The target is a C-type lysozyme inhibitor domain-containing protein from Cyanophyceae: MKLLSKQSTVLLGLTTCVLAHLPLPASADSTASLLLSLKCQSDYTVNVWRRYASGELLYRATGPLGNLRLGNGTRENTGAAEVYKFKNDNYVYQVLGGRGDHRQQGTLEVFKNGRSLLSQACGQEG

The starting binder is an antibody Fv: VH: EVQLQESGPSLVKPSQTLSLTCSVTGDDVGDLQWSWIRKFPGNKLEYMGYIDPLGKTYYHPSLKSRISITRDTSKNQYYLQLNSVTTEDTATYYCASHSLDVWGAGTTVTVSS VL: DIVLTQSPATLSVTPGDSVSLSCRASQSIPFKNHWYQQKSHESPRLLIKYASIKQSGIPSRFSGSGSGTDFTLSINSVETEDFGMYFCQQTAGRLSTFGGGTKLEIK

Folding the sequences together gives this model.
């Protein structure tokens, strides 16, 4: 509650995230390819997409406190992992994913002013 | 400049409840994830559990029936409660940020008759 | 539970030697391996996150590598201040676990 209700006003106020405001049908993901889909602890679900036309990286998260939609992400390969970062003011939403055979494992980490606010182990549950 | 400080008894009798407090300065306890870790004699570390910003808790399976982690945002503190202790719970107990980049100094608890 | 096996248990070296410490996971943890140093009478200190990401203030002689199940902490040219315990950690499971540690000691 406190994390997203205080930060949801700031996060939802990110009006430059144009894709979050477009009405899309249930199958409208045809404009982007899914790069990473994680089910995280605390009932967070996180998807990272790449838009076909622009190559823009998109962050799409659903959690107990609502949905968050961000754009203009960056991607870095550390050898062991793919690291996706999405900035929103003084917050950074960092999604790490495994490479190759390990793509189904990941981590969501949220930083505020460079300090880890939330860190969730992510994967697939049966 | 987040700082953590453990406090509580250094001696607890078997079958009693171990209760520890972590006092946090430099951050709001309600905004971050906070952990308890213990180190047994012989240098074995055990991650005991954590509490997230939503107040949801996650515990080591072997401790799940006996452990409780809670917080008080008005005092900027979080707590460990471990019920029905035995001598095998003798350890140094640490509070730490969940990313384990900031640790308290540790408090040694002996469980003995 | 995901078990981390560190080897060797003890590593005796002379300052200036280069060493490698091993951490092997009982199942894949792709990149979710982390390394800590603990000197006598100190709290653990985070060195490396996510297999290879060195933390701020950590000397350049430390590096991490590996993925999947096999991970390595390397120290090029060990200094006297580096002696102590080293622990690996995994955060891939529902709850984190630590390895049993490697003691780095002077020969």
């Amino acid at each position: 509650m406190k994390l997203l209700s205080k930060q949801s006003t700031v996060l939802l106020g990110l009006t430059t995230c144009v894709l979050a405001h477009l009405p899309l049908p249930a199958s409208a993901d045809s404009t982007a390819s899914l790069l990473l889909s994680l089910k995280c602890q605390s009932d967070y679900t996180v998807n990272v997409w790449r838009r076909y036309a622009s190559g823009e990286l998109l962050y799409r998260a659903t959690g107990p406190l609502g949905n968050l939609r961000l754009g203009n992400g960056t991607r870095e390969n550390t050898g062991a992992a793919e690291v996706y970062k999405f900035k929103n003011d003084n917050y950074v939403y960092q999604v790490l994913g495994g490479r190759g055979d390990h793509r189904q494992q990941g981590t969501l980490e949220v930083f505020k002013n460079g300090r880890s606010l939330l860190s969730q182990a992510c994967g697939q549950e049966g | 400049e987040v700082q953590l400080q453990e406090s509580g008894p250094s001696l607890v009798k078997p079958s009693q409840t171990l209760s520890l407090t972590c006092s946090v300065t430099g951050d709001d306890v309600g905004d971050l994830q906070w952990s308890w870790i213990r180190k047994f004699p012989g240098n074995k570390l055990e991650y005991m559990g954590y509490i997230d910003p939503l107040g949801k808790t996650y515990y080591h399976p072997s401790l799940k029936s006996r452990i409780s982690i809670t917080r008080d945002t008005s005092k900027n503190q979080y707590y460990l409660q471990l019920n029905s202790v035995t001598t095998e719970d003798t350890a140094t107990y640490y509070c730490a940020s969940h990313s384990l980049d900031v640790w308290g100094a540790g408090t040694t608890v002996t469980v003995s008759s | 539970d995901i078990v981390l096996t560190q080897s060797p248990a003890t590593l005796s070296v002379t300052p200036g030697d280069s060493v490698s410490l091993s951490c092997r996971a009982s199942q894949s943890i792709p990149f979710k391996n982390h390394w800590y140093q603990q000197k006598s009478h100190e709290s653990p200190r985070l060195l490396i996150k996510y297999a290879s990401i060195k933390q701020s203030g950590i000397p350049s002689r430390f590096s991490g590598s590996g993925s999947g199940t096999d991970f390595t902490l390397s120290i090029n040219s060990v200094e006297t201040e580096d002696f102590g315990m080293y622990f690996c950690q995994q955060t891939a499971g529902r709850l984190s676990t630590f390895g049993g540690g490697t003691k780095l000691e002077i020969k």

The site lies mainly on the target's strands, around Leu96, Gln105 to Glu109 and Arg115 to Ala121, with neighbouring loops at its edges. Numbering is sequential along each chain, and binder residues are marked VH or VL. All structures and binding effects here are computed predictions, not experimental findings.

The first mutant combines VH Tyr58Phe and VL Phe31Ile, and its predicted binding is worse than that of the starting design, the initial incumbent. VH Tyr58 in CDR-H2 rests on target Gln41, while VL Phe31 in CDR-L1 covers target Ala80, Ala81, Leu96, Gly97, Gly98 and Gly106. Such mostly small residues may suit a flat ring better than branched isoleucine, but the mutant has no reliable pose to confirm this.

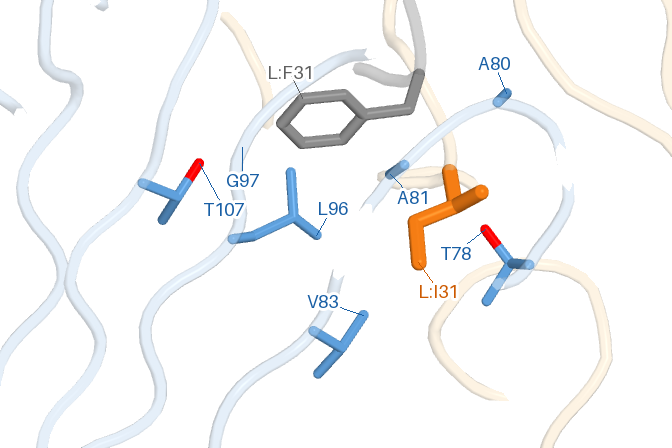
VL Phe31Ile near target Ala80, Ala81 and Leu96, with the old side chain gray, the new one orange and target residues blue. The close-ups each come from a single predicted structure, whose polar contacts are dashed; the description keeps to bonds found in a majority of the models.

With VH Tyr58Phe and VH Ser99Val, computed affinity stays about level with the incumbent. VH Phe58 loses its hold on target Gln41, while VH Val99 in CDR-H3 packs against target Ser116, which the serine only grazed. Neither edit is kept, but the result casts suspicion on VL Phe31Ile in the previous mutant.

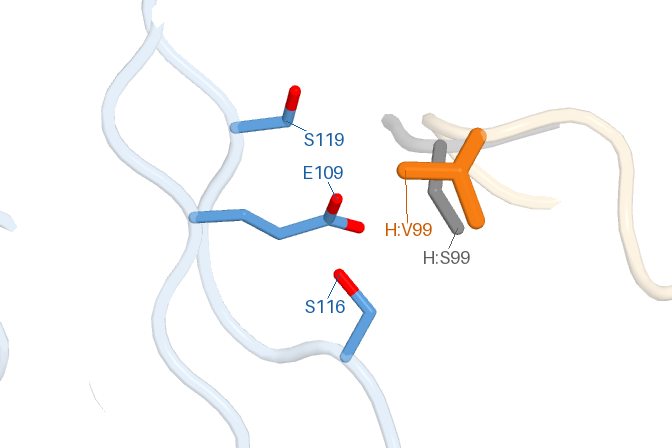
VH Ser99Val near target Glu109, Ser116 and Ser119.

The model suggests that VH Lys56Pro with VH Tyr58Phe hinders recognition. VH Lys56 only brushes target Ser42, and the mutant cannot be placed with confidence. Since VH Tyr58Phe was tolerated with another partner, proline may be distorting the CDR-H2 backbone.

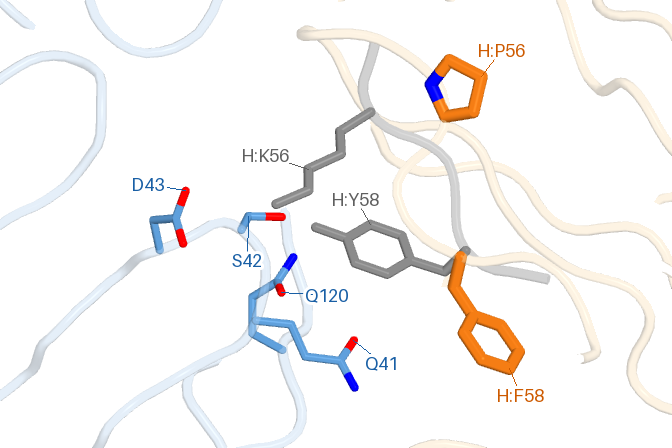
VH Tyr58Phe and VH Lys56Pro, laid onto the earlier pose, near target Gln41 and Ser42.

Given VH Ser99Leu and VL Tyr50Phe, the binder is predicted to bind worse. VL Tyr50 in CDR-L2 lies on target Leu96 and Thr107 and hydrogen-bonds to Glu109, a bond phenylalanine cannot make. Leucine may also crowd VH position 99; no dependable pose emerges, and the two effects cannot be separated.

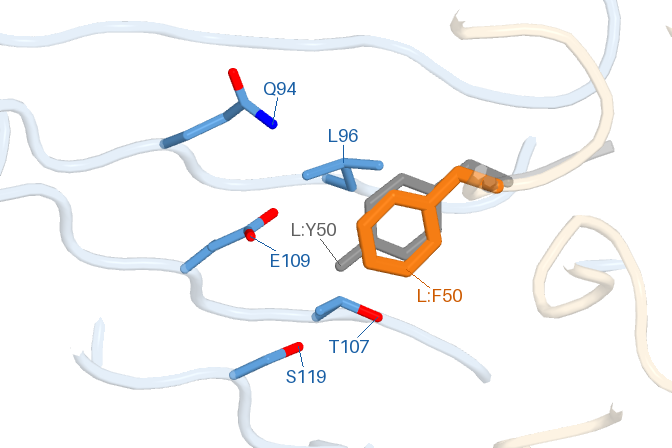
VL Tyr50Phe near target Leu96, Thr107 and Glu109.

The mutant carrying VH Leu32Ile and VL Pro30Ser is judged better in predicted binding and becomes the incumbent. In CDR-H1, VH Ile32 sits on target Leu117 as the leucine did. In CDR-L1, VL Ser30 keeps the proline's contacts with target His102 and Gln105. The contacts do not explain the gain.

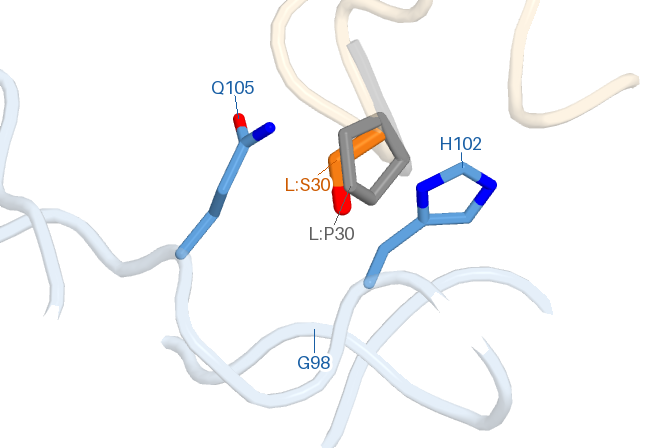
VL Pro30Ser near target Gly98, His102 and Gln105.

With VH Leu54Glu and VL Phe31Leu, modelled affinity sinks far below the incumbent, and the pose becomes uncertain. VH Leu54 in CDR-H2 has no stable target contact to lose here, whereas VL Phe31 now reaches target Thr107 as well. Leucine may be a poor substitute for the ring, though the added charge could also hurt.

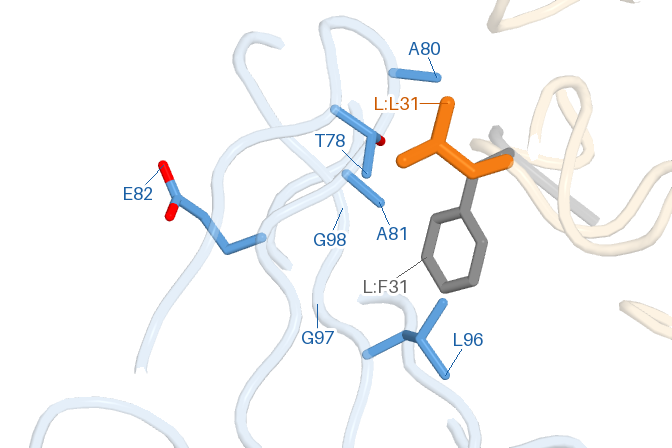
VL Phe31Leu, laid onto the earlier pose, near target Ala80, Ala81 and Leu96.

The model suggests that VH Tyr50His with VH Ser99Gln greatly hinders recognition. In the incumbent, VH Tyr50 in CDR-H2 only skims target Gln41, and VH Ser99 skims target Glu109 and Ser116. The mutant has no trustworthy pose, and such light contacts do not account for so large a loss.

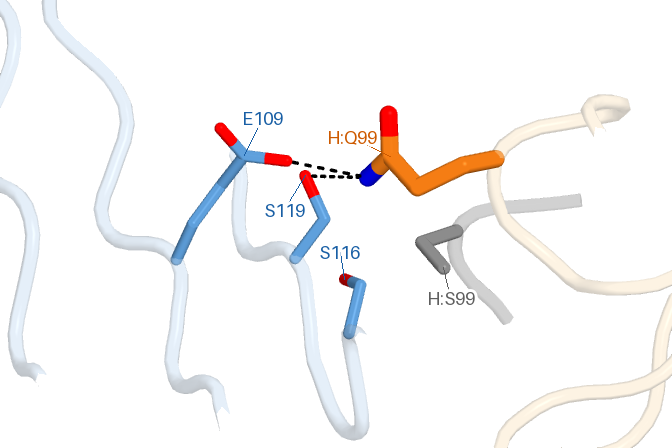
VH Ser99Gln near target Glu109, Ser116 and Ser119.

Given VH Gln33Glu and VL Ala92Val, the binder is predicted to bind better, and both edits carry forward. VH Gln33 in CDR-H1 has a backbone hydrogen bond with target Leu117 and packs on Leu118; the glutamate only grazes that strand, and VH His98 loses its contacts with target Ser119. VL Val92 in CDR-L3 adds a faint touch on target Ala121. These mostly thinner contacts leave the improvement unexplained.

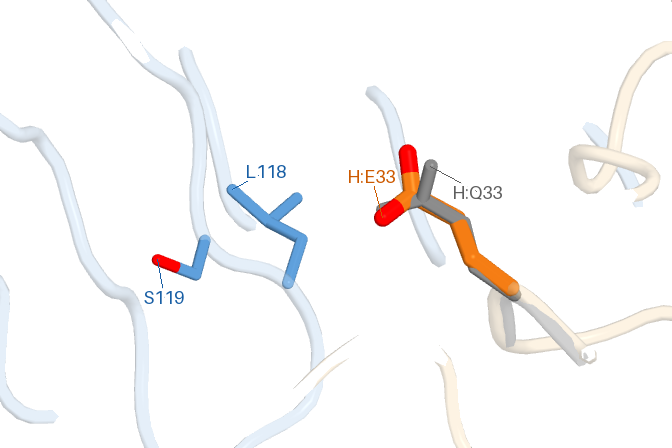
VH Gln33Glu near target Leu118 and Ser119, with the old binder laid onto the new pose.

The mutant with VH Pro53Thr and VL Tyr50Glu is judged worse in predicted binding. VH Thr53 in CDR-H2 loses the proline's contact with target Val10. VL Glu50 still lies on target Leu96 and Thr107, but trades the tyrosine's hydrogen bonds to Glu109 and Ser119 for one to Thr107. A carboxylate near target Glu109 is plausibly unfavorable.

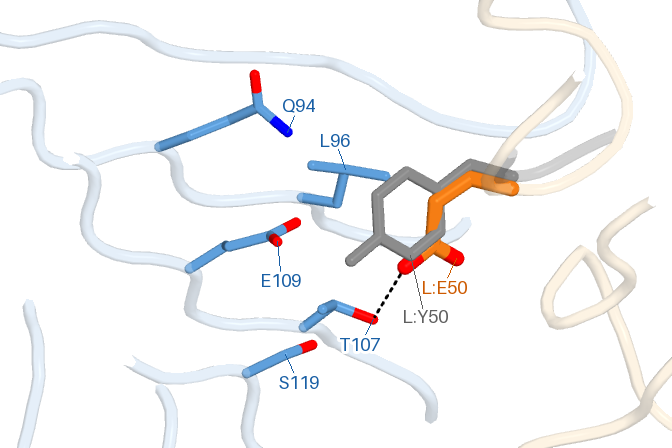
VL Tyr50Glu near target Leu96, Thr107, Glu109 and Ser119.

With VH His98Lys and VL Lys32Met, computed affinity rises far above the incumbent, which this mutant replaces. In CDR-H3, where histidine hardly reached target Ser119, the longer VH Lys98 hydrogen-bonds to its backbone and to target Gln41. In CDR-L1, VL Met32 gives up the lysine's hydrogen bonds to target Gln105 and Gly106 and packs on Gln105, Thr107 and Ala121, whose methyl and methylene groups may favor an uncharged chain. VH Asp27 also gains a salt bridge to target Lys112, and VH Ser99 a hydrogen bond to target Ser116. Neither edit can be credited alone.

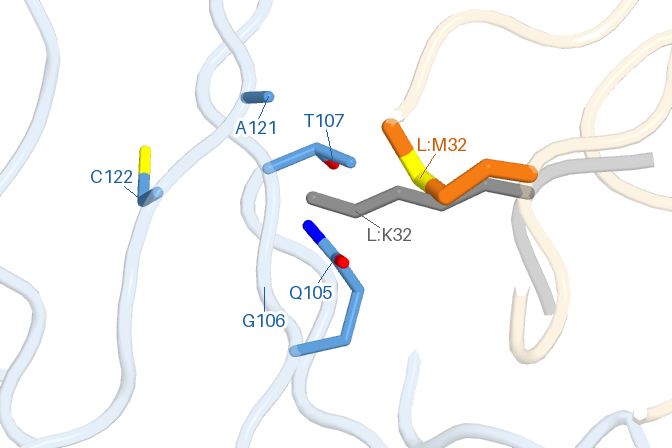
VL Lys32Met near target Gln105, Thr107 and Ala121.

The model suggests that VH Asp31Glu with VL Phe31Met greatly hinders recognition, leaving no credible pose. VH Asp31 in CDR-H1 is only in glancing contact with target Gln7 and Leu117, so losing the ring is the likelier cause. Methionine is hydrophobic but offers no rigid, flat face.

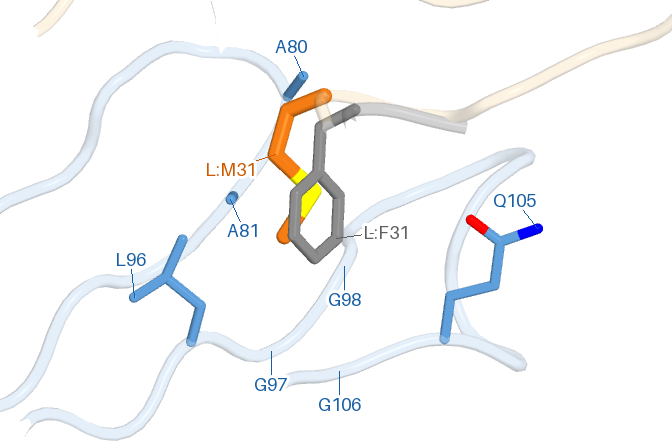
VL Phe31Met near target Ala81, Leu96 and Gly106.

Given VH Pro53Leu and VH Lys98Val, the binder is expected to bind about the same, so the incumbent stays. VH Leu53 reaches target Leu65, where the proline now has no lasting contact. VH Val98 exchanges the lysine's hydrogen bonds for packing on target Leu118, and VH Asp31 gains a salt bridge to target Lys112. The gains may offset the losses, so lysine appears replaceable.

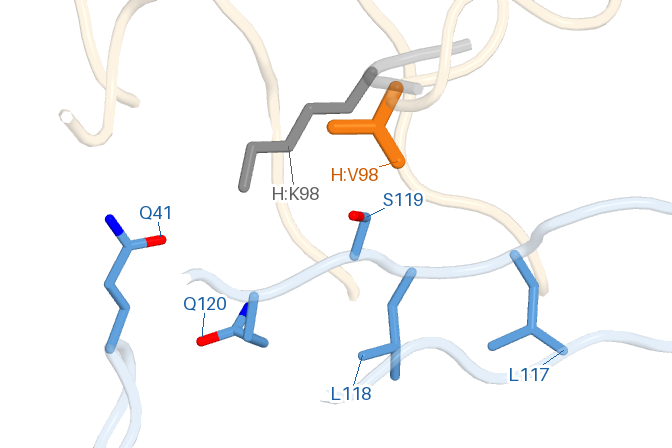
VH Lys98Val near target Gln41, Leu118 and Ser119.

The mutant with VH Ser99Asn and VL Phe31Ile is judged far worse in predicted binding and cannot be reliably placed. It alters both the serine that hydrogen-bonds to target Ser116 and the ring on target Leu96. Isoleucine at VL position 31 has now fared badly with different partners, which points to the ring without clearing the asparagine.

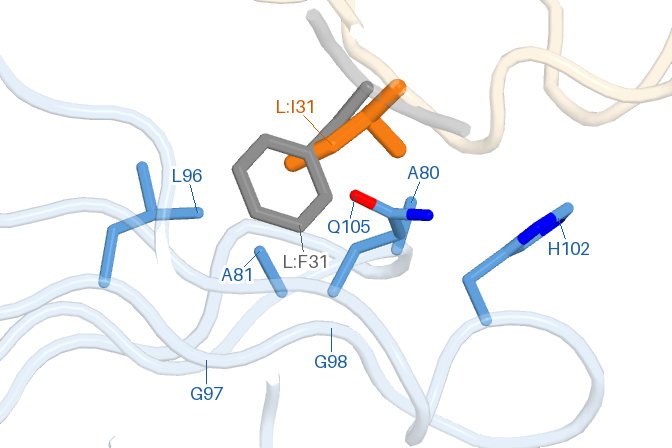
VL Phe31Ile near target Ala81, Leu96 and Gln105.

With VL Phe31Arg and VL Ile53Pro, predicted affinity sinks far below the incumbent, and the pose is unresolved. Arginine would bring charge onto the largely nonpolar patch under VL Phe31. Proline replaces the CDR-L2 isoleucine resting on target Thr78 and may strain that loop; either could be responsible.

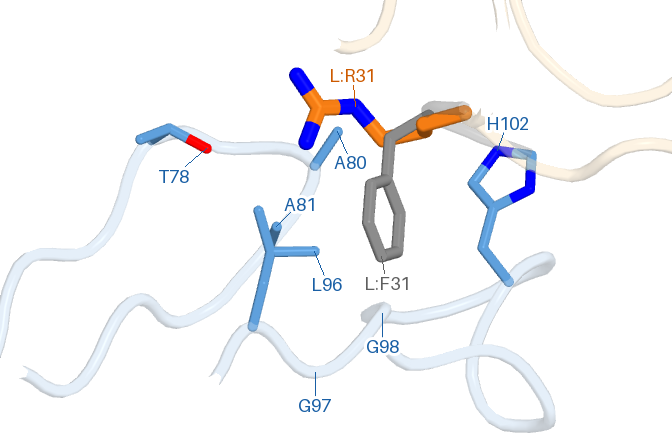
VL Phe31Arg near target Thr78, Ala81 and Leu96.

The model suggests that VH Asp27Asn with VH Asp28Tyr hinders recognition. In CDR-H1, neutral VH Asn27 loses the salt bridges to target Lys112 and Arg115 and merely brushes Leu117. VH Tyr28 finds no steady partner where the aspartate grazed target Lys6 and Gln7. Lost charge pairing is the natural inference.

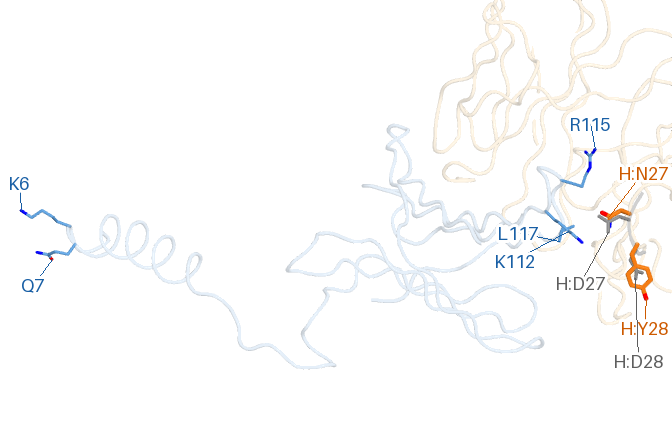
VH Asp27Asn and VH Asp28Tyr near target Lys6, Gln7, Lys112 and Arg115.

The best design carries VH Leu32Ile, Gln33Glu and His98Lys with VL Pro30Ser, Lys32Met and Ala92Val. Its modelled interface is confident, and it is predicted to bind far better than the start: VH: EVQLQESGPSLVKPSQTLSLTCSVTGDDVGDIEWSWIRKFPGNKLEYMGYIDPLGKTYYHPSLKSRISITRDTSKNQYYLQLNSVTTEDTATYYCASKSLDVWGAGTTVTVSS VL: DIVLTQSPATLSVTPGDSVSLSCRASQSISFMNHWYQQKSHESPRLLIKYASIKQSGIPSRFSGSGSGTDFTLSINSVETEDFGMYFCQQTVGRLSTFGGGTKLEIK

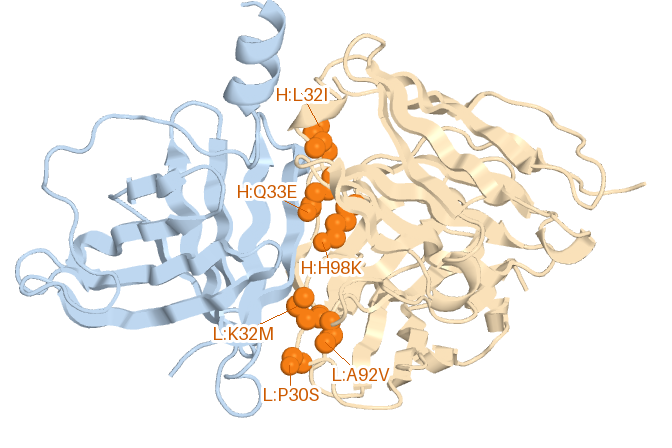
The final complex, with the target pale blue, the binder pale orange and side chains that differ from the start as orange spheres.

The predictions favor phenylalanine at VL 31, spread over target Ala81, Leu96, Gly98 and Gln105 to Thr107. Beside it, they favor methionine at VL 32 and tyrosine at VL 50, whose ring covers target Leu96 while its hydroxyl reaches Glu109. VL Lys49 pairs with that same glutamate, and an acid at VH 27 meets target Lys112 and Arg115. Along the target's Ser116 to Ser119 strand, the preferred design has hydrophobic VH Ile32, hydrogen bonds from VH Glu33, and lysine at VH 98, where valine is tolerated alongside VH Leu53. VH 99 appears to suit serine or compact valine.

The predictions disfavor aliphatic or charged replacements for VL Phe31, phenylalanine or glutamate at VL 50, larger residues at VH 99, neutralizing VH Asp27, and new prolines at VH 56 or VL 53. Every mutant pairs two edits, so each of these preferences remains an inference.